# Substitutions in a minibinder against an archaeal NifU domain protein

The target was an archaeal nitrogen-fixing NifU domain protein, possibly a single domain of it. The site comprised its N-terminal segment and neighbouring helices and loops, a surface of mixed aromatic, small and charged residues.

Target sequence: MTNLGYTEKVLDHFKNPRNPGRIEDADVTARVGSAACGDMVQLYMKVNPETEVIEDIKFESFGCAANIASTSATTELAKGKTLEEARGIHFKDVVEELGGLPKQKVHCAQLATSGLKAAIMKYEAIKGKRSIDEDFVRRMMTGVLDPAKGLNIVAAKRVDGIEVEGRRVRVVLSQDLDPETRATMAQDVVGALSGLDLEVSVEGAPGSGEMAQDK

Starting minibinder, 69 residues: DTEVFFVEIPVPKEELPEAIERAKKLAREIAKNYKRIEIIFRFNYGDKSADLDAYRVEKRPLHFTLAEL

Modelled complex:
Amino acid sequence: MTNLGYTEKVLDHFKNPRNPGRIEDADVTARVGSAACGDMVQLYMKVNPETEVIEDIKFESFGCAANIASTSATTELAKGKTLEEARGIHFKDVVEELGGLPKQKVHCAQLATSGLKAAIMKYEAIKGKRSIDEDFVRRMMTGVLDPAKGLNIVAAKRVDGIEVEGRRVRVVLSQDLDPETRATMAQDVVGALSGLDLEVSVEGAPGSGEMAQDK
Amino acid sequence: DTEVFFVEIPVPKEELPEAIERAKKLAREIAKNYKRIEIIFRFNYGDKSADLDAYRVEKRPLHFTLAEL
């Protein structure tokens, strides 16, 4: 354990990440976090369609040591598991695998496991086993972070509305955000819902939000 | 060229803003030698602490966050 509370396992995962990189022909990808603050995780997964075993999983992250280590450990815990088993992976399992995390870094394990759950939910939707309704979209939105509050945008009360009609998804972001922050958050929302053959619109989007002059 | 550094700094509360700026300058100098790095400066002032967390991955600019503990 280091003086700042990083364990030898955290340092090892940071210096020698497991499953780094992309999967070019992934069955599903999931993007969680916030591009604005650098806490961004992209997961790539290949799943056996008959057994539902996660045959391959990889990640990209540009965050701090705890972010990279948490995502590295999450991919190791998930690889070789069925989707049902992997769904049961809790952020505390990741913290335990790493031998602990400083209190102010526990959210990195939460982000990593939310990325895994998002990937599983998206795969189930792609396979027609999960409906894409308001609840689905809201759960995907919990993977998008509000950098100003250190919370996901649902918890931060940044999502004013969700409407789903067939393949069309409309997300309404809070008008309390400055236009630049809202624009970045809108991009993160679109990214979180990507790969599902959806027509996504985000209202309160950049350049013409309610916080600007009346338009 | 991948490292994590931890620096603990006792400081009077009134000097904390200046200490933070000096730490940022130091972090920028140290980071020149690393492609992937995190430097955590823990400032202790009385019975309180704050962490200045500086990190960079590859060619990205050095990112700073400040949090009271």
């Amino acid at each position: 354990m280091t003086n700042l509370g990083y364990t030898e396992k955290v340092l090892d995962h940071f210096k020698n990440p497991r499953n780094p990189g992309r999967i070019e022909d992934a069955d599903v990808t999931a993007r969680v976090g916030s591009a604005a603050c650098g806490d961004m995780v992209q997961l790539y997964m290949k799943v056996n369609p008959e057994t539902e075993v996660i045959e391959d999983i990889k990640f990209e992250s540009f965050g701090c040591a705890a972010n990279i280590a948490s995502t590295s450990a999450t991919t190791e815990l998930a690889k070789g598991k069925t989707l049902e088993e992997a769904r049961g992976i809790h952020f505390k399992d990741v913290v335990e695998e790493l031998g602990g995390l400083p209190k102010q870094k526990v959210h990195c394990a939460q982000l990593a496991t939310s990325g895994l759950k998002a990937a599983i939910m998206k795969y189930e939707a792609i396979k027609g086993k999960r409906s894409i309704d308001e609840d689905f979209v809201r759960r995907m939105m919990t993977g998008v972070l509000d950098p100003a509050k250190g919370l996901n945008i649902v918890a931060a009360k940044r999502v004013d509305g969700i409407e789903v009609e067939g393949r069309r998804v409309r997300v309404v972001l809070s008008q309390d955000l400055d236009p630049e922050t809202r624009a970045t958050m809108a991009q993160d929302v679109v990214g979180a819902l990507s790969g599902l053959d959806l027509e996504v619109s985000v209202e309160g989007a950049p350049g013409s939000g309610e916080m600007a002059q009346d338009k | 060229d991948t490292e994590v550094f931890f620096v603990e700094i006792p400081v009077p509360k009134e000097e904390l803003p200046e200490a933070i700026e000096r730490a940022k300058k130091l972090a920028r100098e140290i980071a020149k030698n690393y492609k992937r790095i995190e430097i955590i400066f823990r400032f202790n002032y009385g019975d309180k602490s704050a962490d200045l967390d500086a990190y960079r991955v590859e060619k990205r600019p050095l990112h700073f966050t400040l949090a009271e503990l």

All structures and binding effects described here were predicted by computation, and none was measured. The binder met the target mainly through four β-strands. In each round, a script made substitutions in the parent, the best design up to that point.

## Round 1: D51→R

D51→R, in strand 3, made the design far less likely to bind, by the model. The aspartate had only grazed target Q104, and the variant could not be placed reliably. A positive charge near target K105 may have been unfavourable, but the contacts did not establish a cause. The parent was kept.

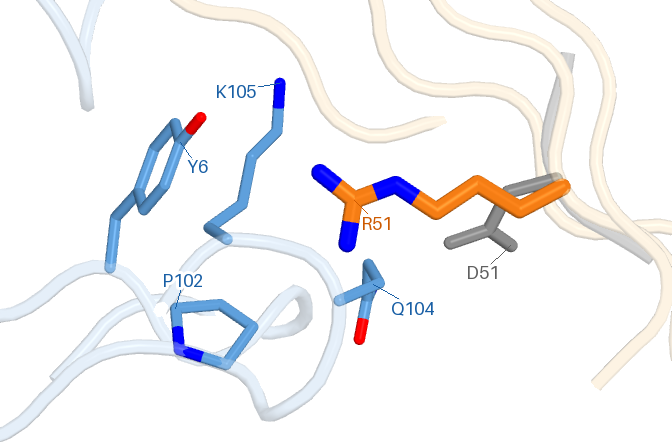
D51→R laid onto the parent's pose, with the old side chain gray, the new one orange and target Y6, P102, Q104 and K105 blue. Dashes in these pictures mark polar contacts in a single prediction; the discussion ignores those that don't recur across predictions.

## Round 2: H63→F

With H63→F in strand 4, the modelled interaction got stronger. Histidine had rested on target C37 and hydrogen-bonded to its backbone. Phenylalanine gave up that bond but lay across target A36, C37 and G38, suggesting that these small residues suited a flat, nonpolar cover. This design became the parent.

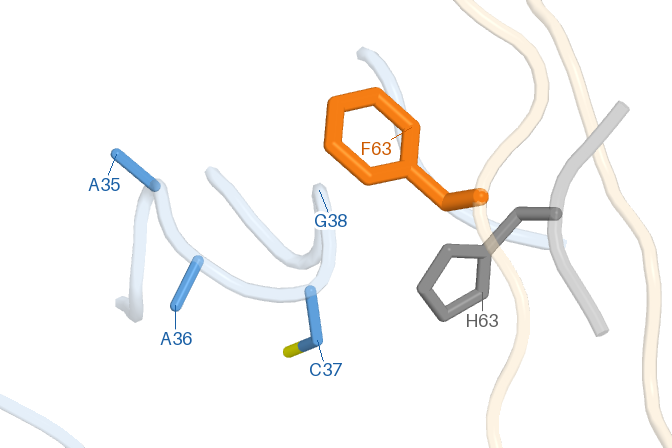
H63→F beside target A35, A36, C37 and G38.

## Round 3: T2→V, E3→I, E38→Q and L69→W

The combination of T2→V, E3→I, E38→Q and L69→W ranked far lower and was discarded. In the parent, strand 1 residues T2 and, marginally, E3 had touched target F14 and K15, while the terminal L69 met target Q104. Binder E38, in strand 2, had formed a salt bridge with target K105 and hydrogen bonds to target Y6 and the A65 backbone. Neutralising it was a plausible cause, but the variant had no dependable pose and no substitution was isolated.

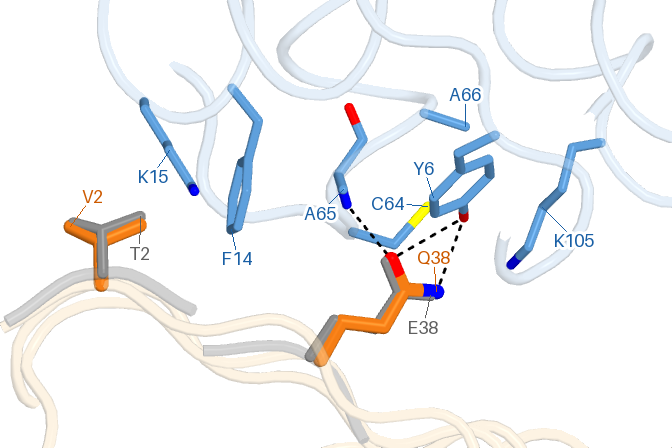
E38→Q and T2→V with target Y6, F14, K15, C64, A65 and K105.

## Round 4: T65→R

T65→R, in strand 4, left predicted affinity essentially unchanged. Threonine had brushed target C37, and arginine reached target D39 and H107 just as lightly. One marginal contact had apparently replaced another, and the parent stayed.

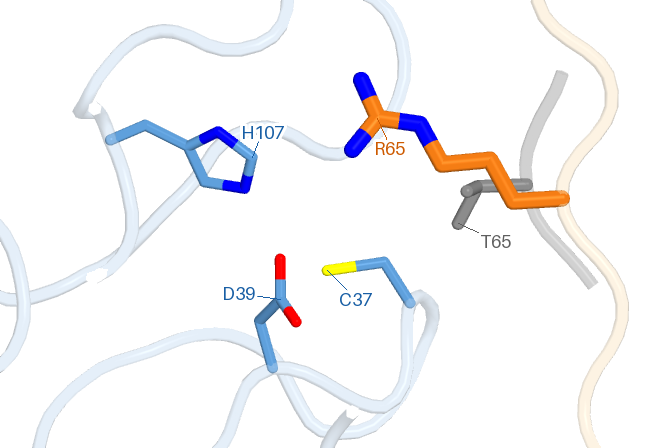
T65→R near target C37, D39 and H107.

## Round 5: Y55→K

Y55→K, in strand 3, was expected to reduce affinity. Tyrosine had covered target G38, G63 and C64 and hydrogen-bonded to the C37 backbone. Lysine still touched target G63 and C64 and gained a salt bridge with D39, which seemingly did not repay the loss of the ring and its hydrogen bond. Glycines leave backbone exposed, a surface that aromatic rings often fit well. Tyrosine was retained.

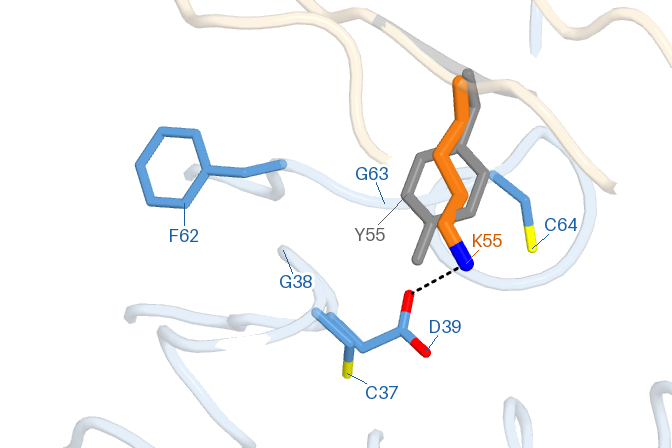
Y55→K with target C37, G38, D39, G63 and C64.

## Round 6: A50→L, P61→R, T65→R and A67→T

Together, A50→L, P61→R, T65→R and A67→T ranked higher, and all were carried forward. Binder R65 now formed a salt bridge with target D39 and a hydrogen bond to H107, while its strand 4 neighbour T67 lightly touched target Q104. Binder positions 50, in strand 3, and 61, in a loop, made no persistent target contact before or after. The new charge pair may have helped, but T65→R alone had been neutral, so the gain could be assigned only to the set.

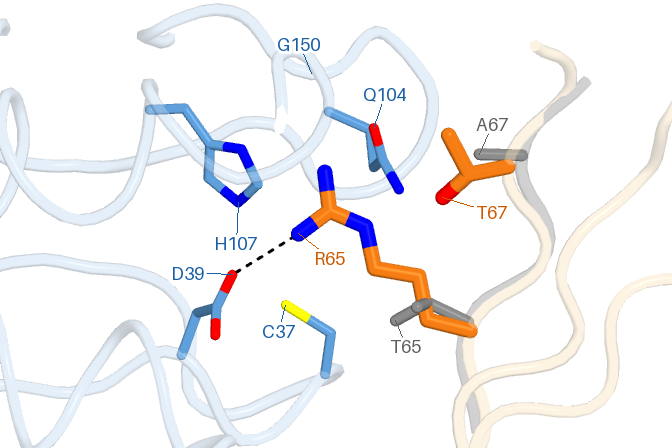
T65→R and A67→T with target C37, D39, Q104 and H107.

## Round 7: Y55→W

By the model, Y55→W made the design more likely to bind. Tryptophan lay over target G38, G63 and C64 and hydrogen-bonded to the backbone of target F62, whereas tyrosine had bonded to that of C37. The broader ring probably covered this glycine-rich patch better while still supplying a donor. Elsewhere, binder R36 lost a hydrogen bond to the target K15 backbone. The variant became the parent.

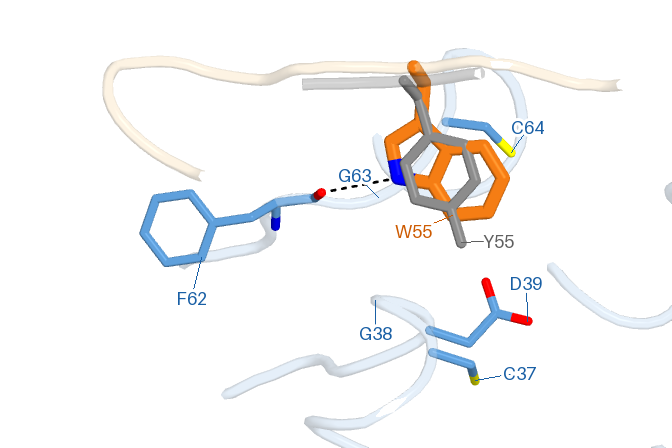
Y55→W against target C37, G38, F62, G63 and C64.

## Round 8: T2→S

Binder T2→S ranked about level with the parent and was not adopted. Serine, a methyl group smaller, kept the contact with target K15 but lost that with F14, which suggested that the latter contributed little from this position.

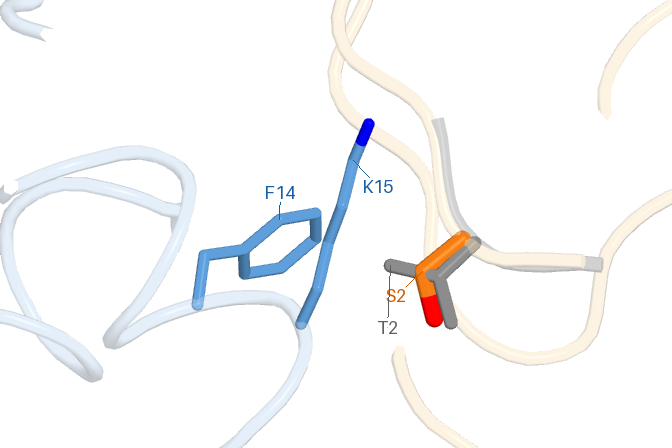
Binder T2→S beside target F14 and K15.

## Round 9: T2→I, E3→I, F6→L and R36→F

After T2→I, E3→I, F6→L and R36→F, the modelled interaction got much weaker, and the set was dropped. In strand 1, I2 retained target F14 but not K15, and I3 made no lasting contact. Binder L6 stayed on target L4 and formed a main-chain hydrogen bond with target T2. In strand 2, F36 still touched target F14 but lacked arginine's hydrogen bond to that backbone and its contact with P17.

Although binder E38 gained contact with target L4, binder V4 came away from target L11 and F14, and binder V57 from target F62. These scattered losses suggested a shifted interface, with no single substitution identifiable as the cause.

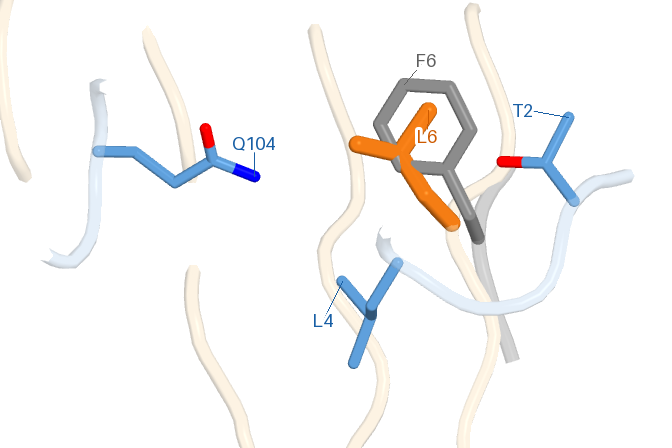
F6→L with target T2, L4 and Q104, the parent laid onto the variant's pose.

## Round 10: E38→L, D53→T, F63→Q and R65→H

E38→L, D53→T, F63→Q and R65→H were jointly expected to reduce affinity greatly, and the parent stood. No reliable pose emerged. The set removed the binder's acids at target K105 (E38 and D53), its arginine at target D39 and its ring over target C37 and G38. Lost charge pairing probably mattered, though the individual effects could not be separated.

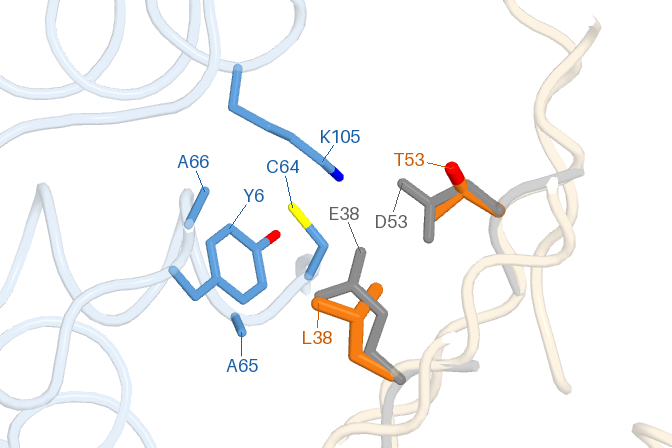
E38→L and D53→T laid onto the parent's pose, with target Y6, C64, A65, A66 and K105.

## Round 11: R60→K

The loop substitution R60→K made no appreciable difference to the ranking. Both side chains leaned on target F62, so either long, basic residue appeared adequate. Arginine remained.

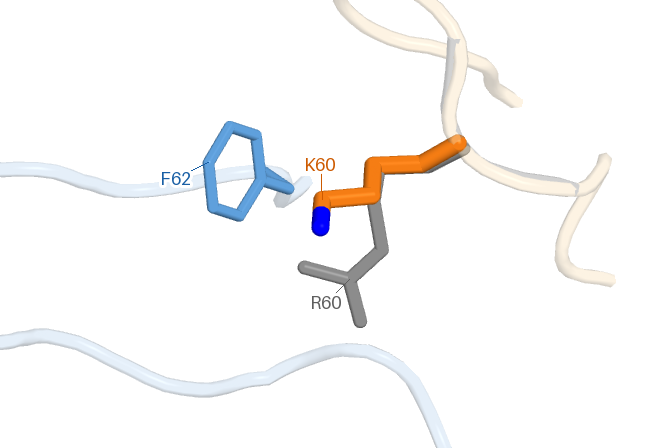
R60→K next to target F62.

## Round 12: D53→W

D53→W, in strand 3, ranked far below the parent and was rejected. Tryptophan lay against target Q104 and K105 but could not reproduce aspartate's salt bridge to that lysine. Binder R36 also lost its bond to the target F14 backbone, and binder W55 its contact with target G38. Both the missing charge and the added bulk may have contributed.

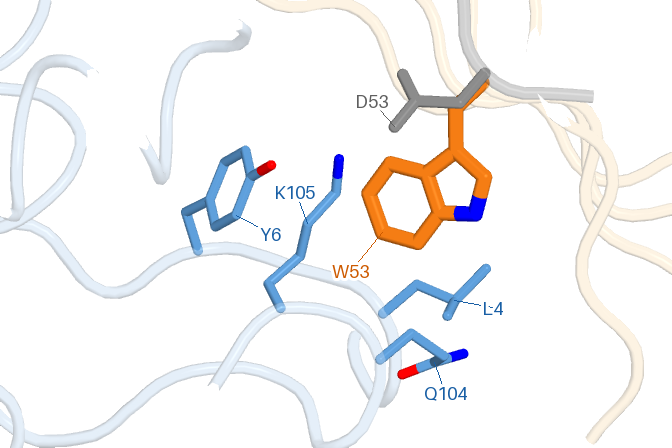
D53→W with target L4, Y6, Q104 and K105.

## Round 13: R65→E

R65→E weakened the modelled interaction, so arginine was kept. The salt bridge with target D39 disappeared, and glutamate, presumably repelled by that acid, found no stable partner. Binder R36 regained its bond to the target K15 backbone without offsetting the loss.

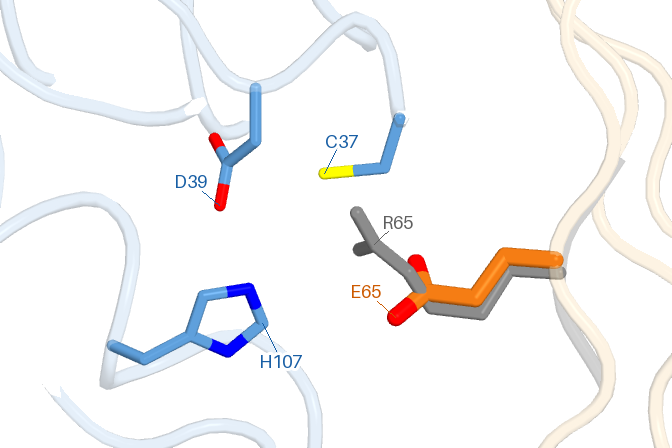
R65→E near target C37, D39 and H107.

## Round 14: W55→F

The W55→F variant was less likely to bind, by the model, and was set aside. Phenylalanine still covered target G38, G63 and C64 but had no donor for the F62 backbone. Binder R65 also came close to the like-charged target K105, while binder R36 bonded to the target K15 backbone. Taken with tyrosine and lysine, this suggested that position 55 benefited from both a broad ring and a hydrogen bond to backbone.

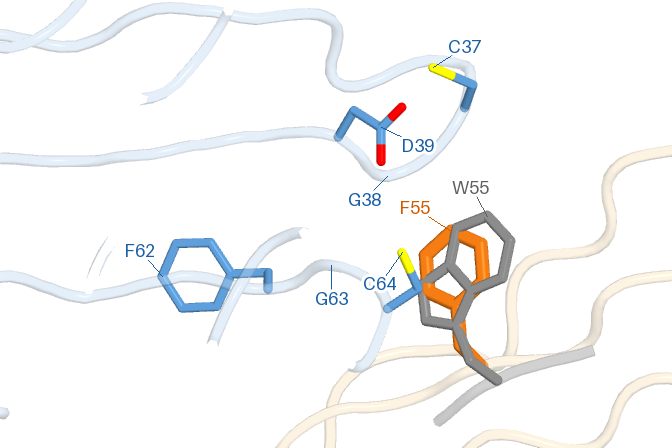
W55→F against target G38, F62, G63 and C64.

## Round 15: E38→P

A large drop in affinity was predicted for E38→P, which was not retained. The variant could not be positioned with confidence. Proline has no side-chain group to replace glutamate's polar contacts with target Y6, A65 and K105, and it may also have distorted strand 2.

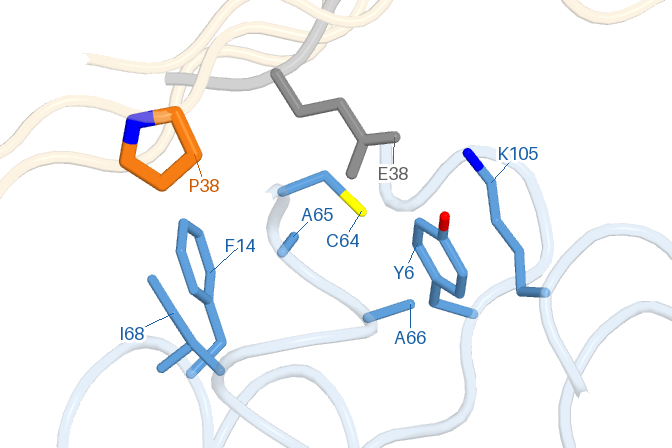
E38→P among target Y6, C64, A65, I68 and K105.

## Round 16: E38→D

E38→D ranked lower, leaving the parent in place. Aspartate kept the contact with target C64 and the bond to the A65 backbone, but lost target Y6 and K105. Binder R36 again picked up the target K15 backbone. Because the charge was unchanged, the shorter reach was the likely cause.

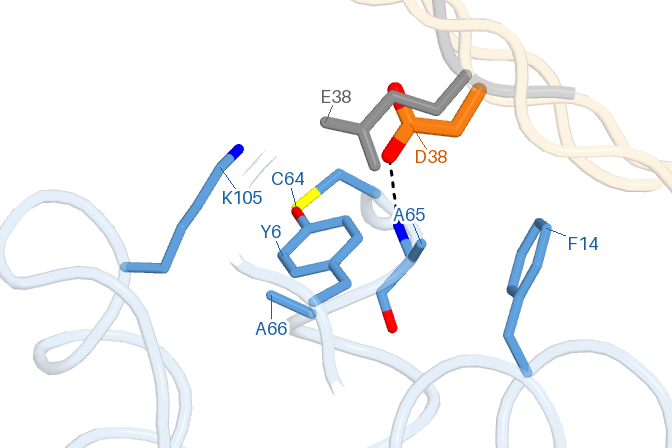
E38→D among target Y6, C64, A65 and K105.

## Final design

The best design came from round 7 and ranked far higher than the start, with a confidently predicted interface. It carried A50→L, Y55→W, P61→R, H63→F, T65→R and A67→T.

Final sequence: DTEVFFVEIPVPKEELPEAIERAKKLAREIAKNYKRIEIIFRFNYGDKSLDLDAWRVEKRRLFFRLTEL

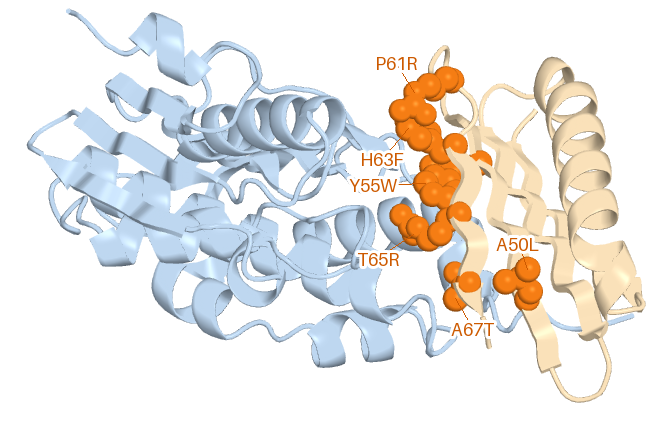
The final complex, with the target pale blue, the binder pale orange and side chains that differ from the start as orange spheres.

## What the predictions favoured

The predictions favoured acids at binder positions 38 and 53, facing target K105, with glutamate at 38 long enough to reach both that lysine and target Y6. Over the target's small residues they favoured aromatic rings: phenylalanine at binder position 63, and tryptophan, which could also hydrogen-bond to backbone, at 55. Arginine at binder position 65 suited target D39, although it brought a gain only alongside other substitutions. Binder V4, F6 and R36 held the target's N-terminal segment but were never varied alone, whereas positions 2 and 60 tolerated conservative substitutions.

By the model, the changes to avoid were a shorter acid or proline at 38, a bulky neutral residue at 53, arginine at 51, lysine or phenylalanine at 55, and an acid opposite target D39.